The target is a DUF4304 domain-containing protein from an unclassified Streptomyces, possibly just one domain of it.

Target sequence: METTSEVFAGAVRAGIEPGLRRLGFVGSRGCFELRDPEVWRLLGIQKAGGSSSSRVRFTVNVMIMDKSVWEEARTGFSKAPARPNPNNVYGQWGRPRRIGALLPGGVDHWWEVTARTSPERLAAGVLSAVEDYALPFLRGGTP

Starting nanobody, numbered sequentially like the target: QVQLQESGGGLVQPGGSLRLSCAASGTIIGNNAMGWYRQAPGKERELVASIFNNDDTLYAESVEGRFTISRDNVKNTLYLQMNSLKPEDTAMYYCRDFYSDSWGQGTQVTVSS

Predicted structure:
């Protein structure tokens, strides 16, 4: 029997990430982008702190960041990455959103994985939320 | 409702140290990016340090090597350890939860001989 962490990793690898690629994202290991020459359009999968052997929670973060704005901003900070991480928030720069804020209810939203979780239904739910709400934000928004 | 309360400021001589605390309620700081800002008289509020949900950190160039941001997820408290303090570090220091866009009321740090 797989651990809950293994169920989560499998669902991400076998369902969610391939589905994100079908939606036009490129990336791996929970960090994805819609390529654009001027703008970082980023999506990240974030596990909650305090996940256990019997329960994993996670959410999706998105970020729009003008590439030239980020290049200027990061010179004021030590060790700032060349590409922002969508699971981070960089103060006043960029437009970060957690997916719950994009859903119709606007309430923080976390998926839960247990031993009883269907990886296929989980992935379908995540991809539906991304397609219907995260993707329009990423494609329609400007920094 | 998110509430943030800073403490630990005070008057200190150059070269001294202070540790700021930010007690949080209504949010789980371990799931959020958090930051410390400061505002000196007549200046704009500026980001000093950030800590992210994966514990990566980011520091303004002016404080790198002297300040350390950290958190205690059990106490739901954010910290800023400030060493080798200089007069230019004098400011009101604010804690911020980036996801709720919430601010504390601030704690004053004054570095003067």
């Amino acid at each position: 029997m797989e651990t809950t962490s293994e169920v989560f990793a499998g669902a991400v690898r076998a369902g969610i990430e391939p589905g994100l690629r079908r939606l036009g994202f490129v990336g791996s290991r929970g960090c994805f982008e819609l390529r654009d020459p001027e703008v970082w359009r980023l999506l990240g999968i974030q596990k909650a702190g305090g996940s256990s052997s019997s329960r994993v929670r996670f959410t999706v973060n998105v970020m729009i960041m003008d590439k030239s704005v980020w290049e200027e901003a990061r010179t004021g900070f030590s060790k700032a990455p060349a590409r922002p991480n969508p699971n981070n928030v960089y103060g006043q720069w960029g437009r970060p959103r957690r997916i719950g804020a994009l859903l119709p209810g606007g309430v923080d939203h976390w998926w839960e994985v247990t031993a009883r979780t269907s990886p296929e239904r989980l992935a379908a739910g995540v991809l539906s939320a991304v397609e219907d709400y995260a993707l329009p934000f990423l494609r329609g928004g400007t920094p | 409702q998110v509430q943030l309360q800073e403490s630990g400021g005070g008057l200190v001589q150059p070269g001294g140290s202070l540790r700021l605390s930010c007690a949080a309620s209504g949010t789980i700081i371990g799931n959020n990016a958090m930051g410390w800002y400061r505002q000196a008289p007549g200046k704009e509020r500026e980001l000093v340090a950030s800590i992210f949900n994966n514990d990566d950190t980011l520091y303004a160039e002016s404080v790198e090597g002297r300040f350390t941001i950290s958190r205690d997820n059990v106490k739901n408290t954010l910290y800023l350890q400030m060493n080798s303090l200089k007069p230019e570090d004098t400011a009101m220091y604010y804690c911020r939860d980036f996801y709720s866009d919430s601010w504390g009321q601030g704690t004053q740090v004054t570095v003067s001989s």

All structures and binding effects here are computed, and however plausible, none has been measured.

Round 1, L58I+Y99G, is predicted to destabilize the complex greatly. In the starting design, CDR2 residue Leu58 rests against the target's Phe77, Ala80 and Tyr90, and CDR3 residue Tyr99 against its Val89 and Arg98. The variant has no reliable modelled placement. Removing the tyrosine ring is a plausible cause, though the reshaped side chain at 58 may contribute.

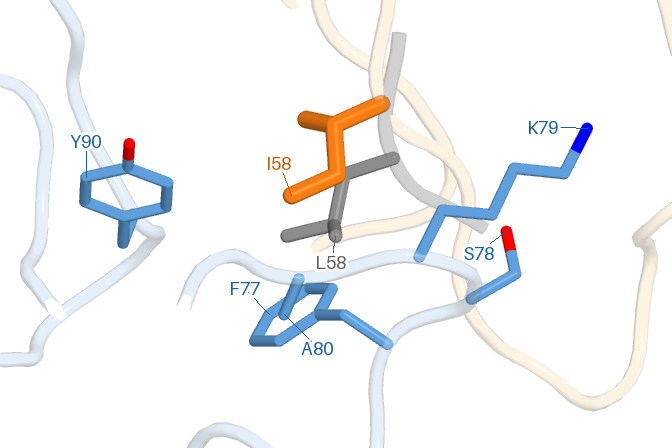
L58I near target Phe77, Ala80 and Tyr90, with the old side chain gray, the new one orange and target residues blue. Throughout, dashed lines are the polar contacts of just the one model drawn; the text counts only contacts that most of the models share.

Round 2 tests Y99D alone, and predicted affinity is much lower. The aspartate forms a salt bridge with target Arg98 but gives up the contact with Val89. The binder's Asn31 and Asn32 also lose their hydrogen bonds to Arg98, and its Ala33 leaves Val89. A charge pair apparently cannot replace the ring's broad packing.

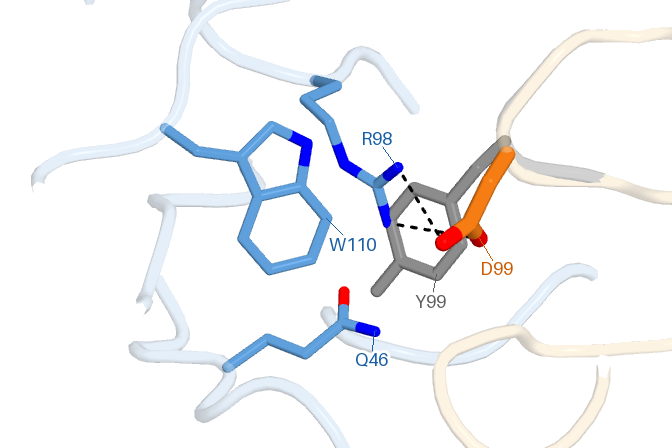
Y99D with target Gln46, Arg98 and Trp110, the old binder overlaid on the new pose.

With N31F+F98W+Y99R, round 3 is predicted to bind far more weakly. In the baseline, Asn31 of CDR1 hydrogen-bonds through its backbone to target Gln46 and Arg98, bonds to the Gly49 backbone and lies against Trp110. Binder Phe98 covers target Val89 and Gly91. No dependable pose emerges, so crowding from the larger rings and repulsion between the new arginine and target Arg98 remain conjectures.

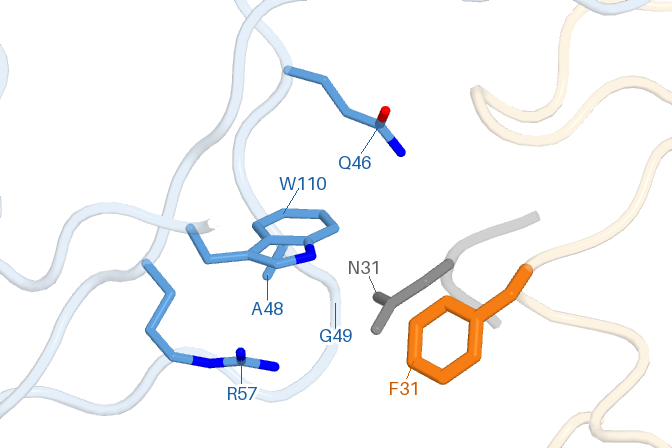
N31F beside target Gln46, Ala48, Gly49 and Trp110.

Round 4, N31A+L58I+Y99A, also gives much lower predicted affinity. The alanines remove the amide that sat by target Gly49 and the ring that covered Val89 and Arg98, which probably costs both bonding and packing. The pose is again too uncertain to read, and the starting design remains the baseline.

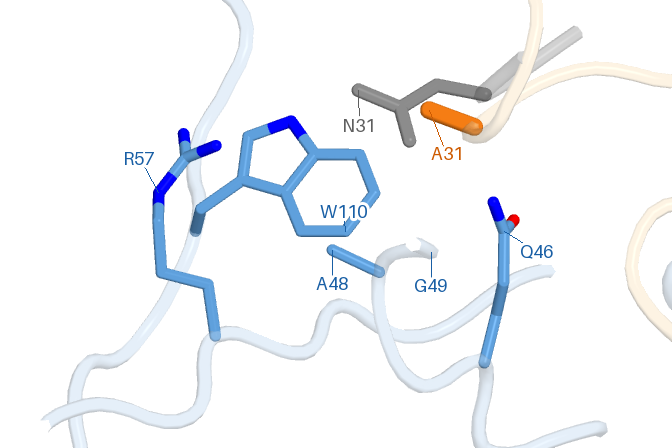
N31A beside target Gln46, Gly49 and Trp110.

In round 5, A33S is predicted to stabilize the complex. This CDR1 serine keeps alanine's contact with target Val89 and adds a hydrogen bond to its backbone, suggesting that a small hydroxyl suits the spot. Elsewhere, binder Tyr37 gains a hydrogen bond to target Gln92, while binder Asn32 and Asn53 lose theirs to Arg98 and Gln46. A33S enters the baseline.

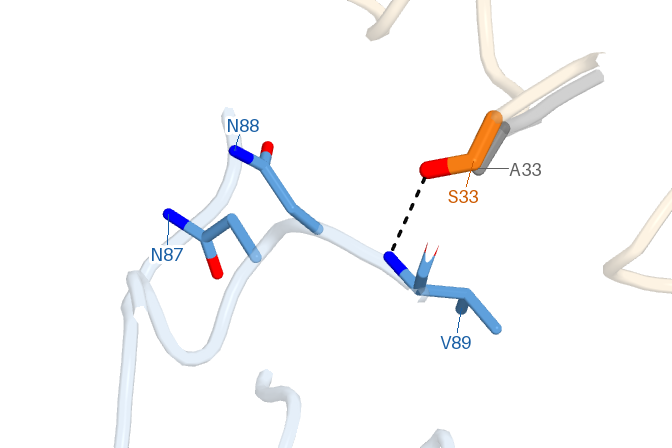
A33S next to target Asn87, Asn88 and Val89.

Round 6 makes N53D in CDR2, and predicted affinity is lower. Asn53 lies against target Gln46, and the aspartate does the same while adding a hydrogen bond. Binder Asn32 regains its bond to target Arg98, but binder Tyr37 loses its bond to Gln92. These contacts do not readily explain the decline, though partly burying a charge may be costly.

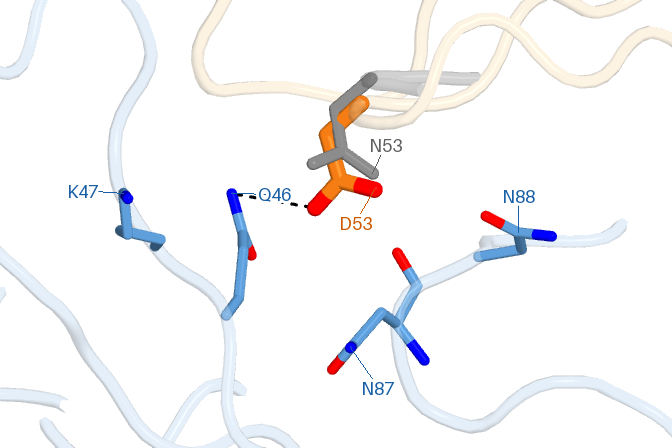
N53D with target Gln46, Lys47, Asn87 and Asn88.

N31V+N32K, in round 7, is predicted to destabilize the complex severely. Val31 keeps only a contact with target Gly49, without the hydrogen bonds or Trp110 packing of Asn31. Asn32 was grazing target Arg98, whereas the like-charged lysine finds no lasting partner. Binder Ser33 also loses its bond to Val89 and Asn53 its contact with Gln46, as if the surrounding loops had loosened.

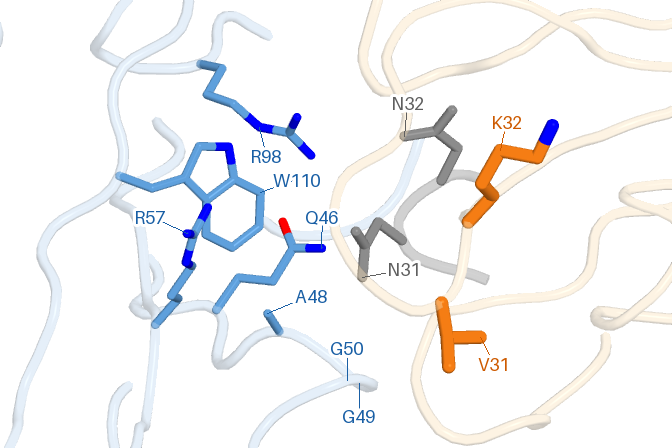
N31V+N32K near target Gln46, Gly49, Arg98 and Trp110.

Round 8 introduces N31D+Y99W and is predicted to bind more tightly. Aspartate, close to asparagine in shape, preserves the contacts at 31 and adds target Ala48. In this baseline Tyr99 lies on target Arg98 and hydrogen-bonds to Asp108. Tryptophan gives up that bond but spreads across Asn61, Val89, Pro96, Arg97 and Arg98, and binder Asn32 bonds to Arg98 again. The wider ring is an appealing explanation, but neither substitution is tested alone. Both carry forward.

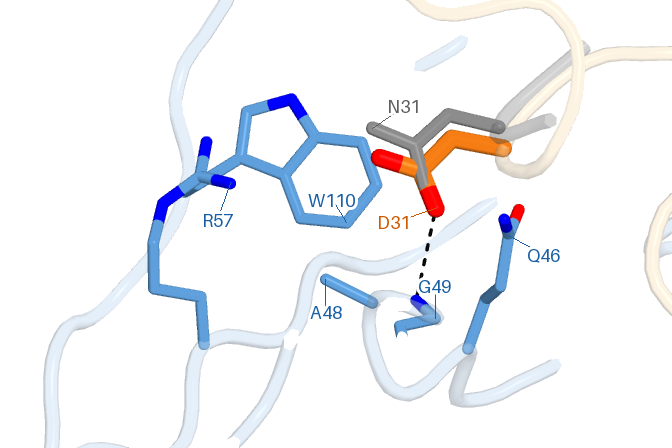
N31D with target Gln46, Ala48, Gly49 and Trp110.

For S33R+L58F+F98L in round 9, predicted affinity is far lower. The substitutions replace the serine bonded to target Val89, the leucine against Ala80 and Tyr90, and the ring over Val89 and Gly91. Arginine may be too long for the serine's place, but with no trustworthy pose the cause stays open.

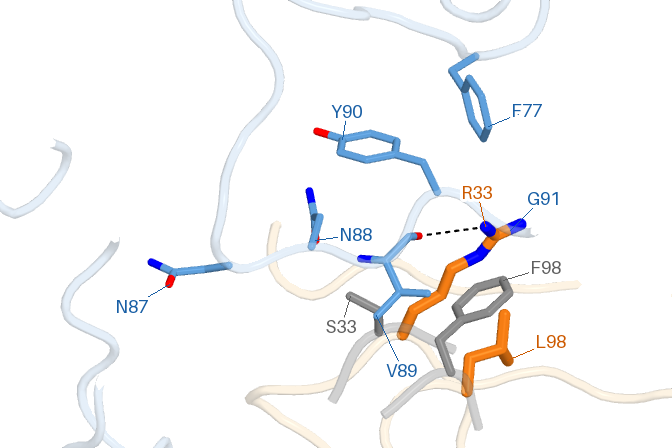
S33R and F98L among target Asn88, Val89, Tyr90 and Gly91.

Round 10, D55G, leaves predicted affinity essentially unchanged. Neither residue at this CDR2 position makes a persistent contact with the target, which likely explains the indifference. The baseline keeps Asp55.

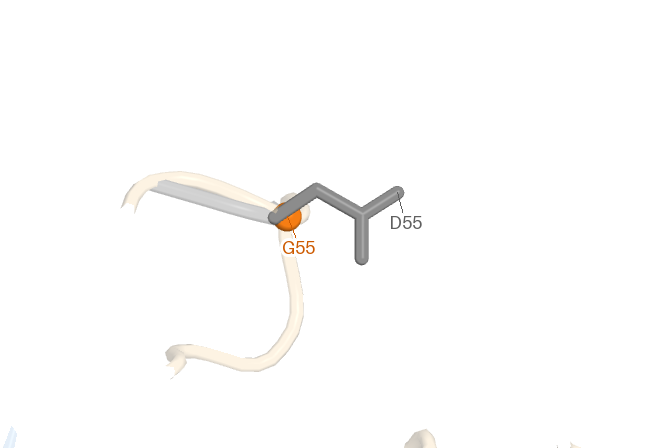
D55G, with no target residue near enough to be drawn.

Round 11 combines D31F+L58V+F98D and is predicted to bind much more weakly. Phe31 retains the backbone bond to target Gln46 and touches Ala48 and Gly49, but loses Trp110 and the bonds to Arg98 and Gly49. The shorter Val58 only brushes target Ser78 and Tyr90, where leucine sat against Ala80 and Tyr90. Asp98 touches target Val89 but not Gly91, which binder Tyr37 and Leu47 now contact. The losses at several sites probably add up.

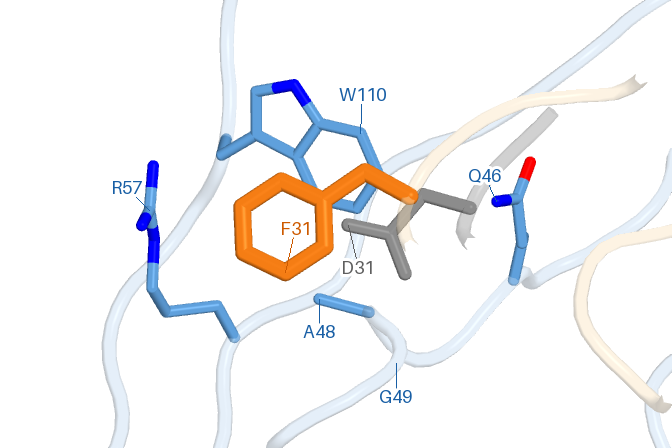
D31F by target Gln46, Ala48, Gly49 and Trp110.

In round 12, G30R+F98G+S100F gives higher predicted affinity. Binder positions 30 and 100 had no stable contacts; now Arg30 meets target Gly49 and Phe100 grazes Asp108. Gly98 hardly reaches target Val89, yet its neighbours engage more: binder Tyr37 settles against Gly91, Arg96 hydrogen-bonds to the Gly91 backbone, and Trp99 extends to Asn87. Removing the ring may let them approach, although the three effects cannot be separated. All three join the baseline.

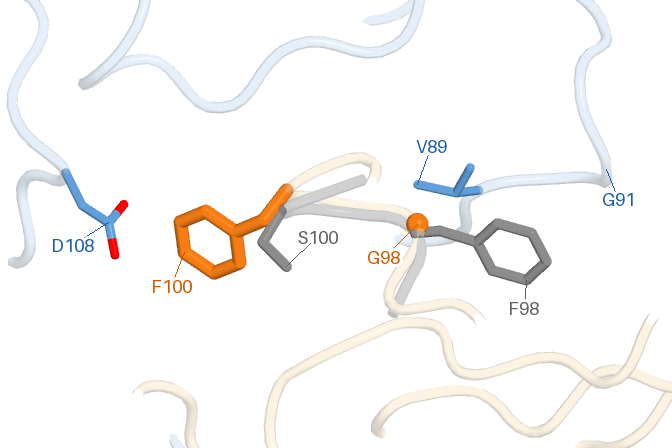
F98G and S100F with target Val89, Gly91 and Asp108.

Round 13, N32V+G98Y, is predicted to destabilize the complex substantially. Valine cannot make the side-chain hydrogen bond of Asn32 to target Arg98 and drops out of contact. Tyr98 covers target Val89, Tyr90 and Gly91, but binder Tyr37 and Arg96 lose Gly91, and Ala60 loses Phe77. New contacts from binder Tyr37 to Gln92 and Leu47 to Trp93 seem not to compensate. A ring at 98 may compete with its neighbours, though the valine could also account for the decline.

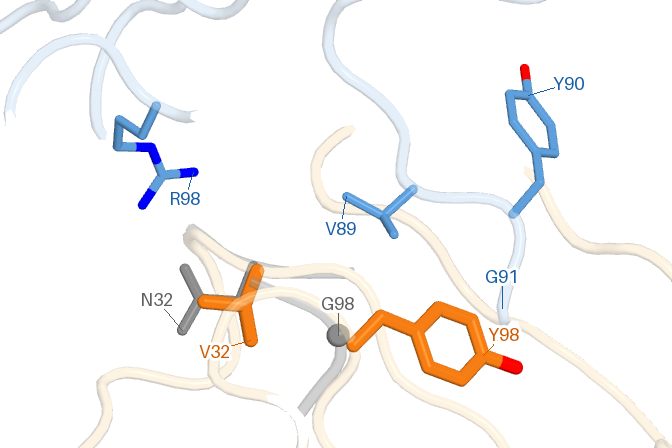
G98Y and N32V near target Val89, Tyr90, Gly91 and Arg98.

Predicted affinity for round 14, D31G+N53T, is much lower. Gly31 only skims target Gln46 and Gly49, without the aspartate's hydrogen bonds and packing, while Thr53 lies against Gln46 as asparagine did. The binder also loses its Asn32 bond to Arg98, Ser33 packing on Val89 and Arg96 bond to Gly91, despite new contacts with target Gly50, Asn88 and Trp93. The pattern suggests that the side chain at 31 helps hold CDR1 in position.

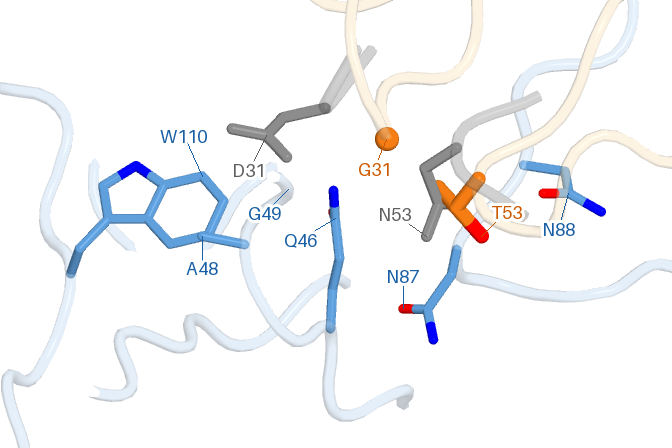
D31G+N53T with target Gln46, Gly49, Asn87 and Trp110.

F52L+N53R, in round 15, is predicted to bind far more weakly. In CDR2, Phe52 spans target Asn88 and Tyr90, whereas leucine reaches only Asn88. Arg53 trades the contact with target Gln46 for a hydrogen bond to the Lys47 backbone. Binder Ser33 picks up Asn88, but Trp103 leaves Gln92. Lost aromatic packing and the long, charged arginine could each be responsible.

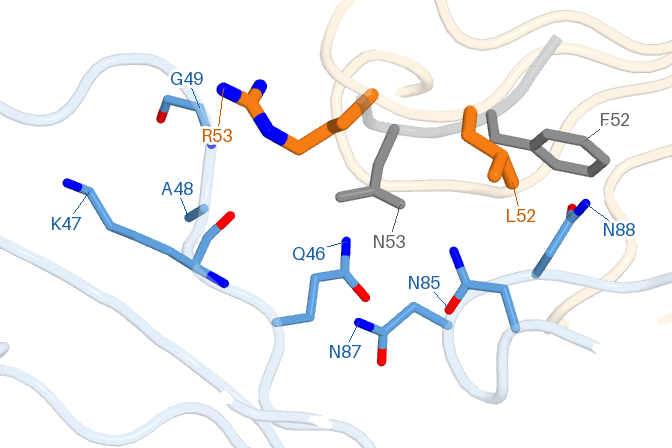
F52L+N53R near target Gln46, Lys47 and Asn88.

The best design is that of round 12, which carries G30R+N31D+A33S+F98G+Y99W+S100F. It has a confidently modelled interface and is predicted to bind much more tightly than the starting nanobody.

Final sequence: QVQLQESGGGLVQPGGSLRLSCAASGTIIRDNSMGWYRQAPGKERELVASIFNNDDTLYAESVEGRFTISRDNVKNTLYLQMNSLKPEDTAMYYCRDGWFDSWGQGTQVTVSS

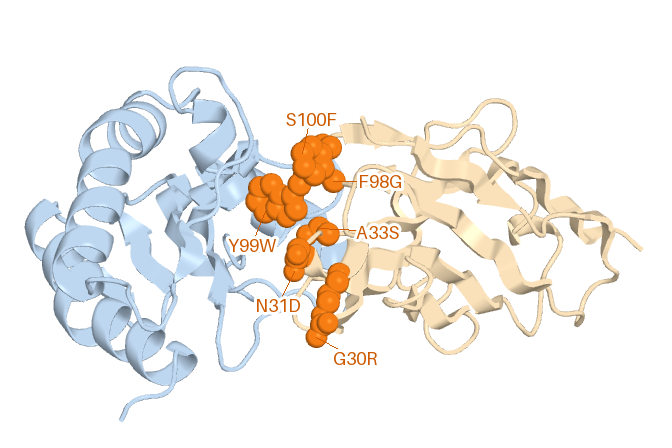
The final complex, with the target pale blue, the binder pale orange and the side chains that differ from the start as orange spheres.

For this target, the predictions favor a large aromatic at binder position 99, with tryptophan lying across target Val89 and Pro96 to Arg98. In CDR1 they favor compact polar residues: aspartate or asparagine at 31 by target Gln46, Gly49 and Trp110, asparagine at 32 for Arg98, and serine at 33 for the Val89 backbone. Glycine at 98, tested together with Arg30 and Phe100, appears to leave room for binder Tyr37 and Arg96 to reach target Gly91.

The best design also keeps binder Asn53 against target Gln46, and a hydrophobic group of Leu47, Phe52, Leu58 and Ala60 around target Phe77 and Tyr90. Binder Glu61 and Glu64, never varied, hydrogen-bond to target Gly76 and Ser78.

The predictions disfavor small or charged residues at binder position 99, hydrophobic residues or glycine at 31, charge at 53, and replacing Asn32, Phe52 or Leu58. Only Y99D and N53D among these were tested alone, and both show that a new salt bridge or hydrogen bond can still come with lower predicted affinity.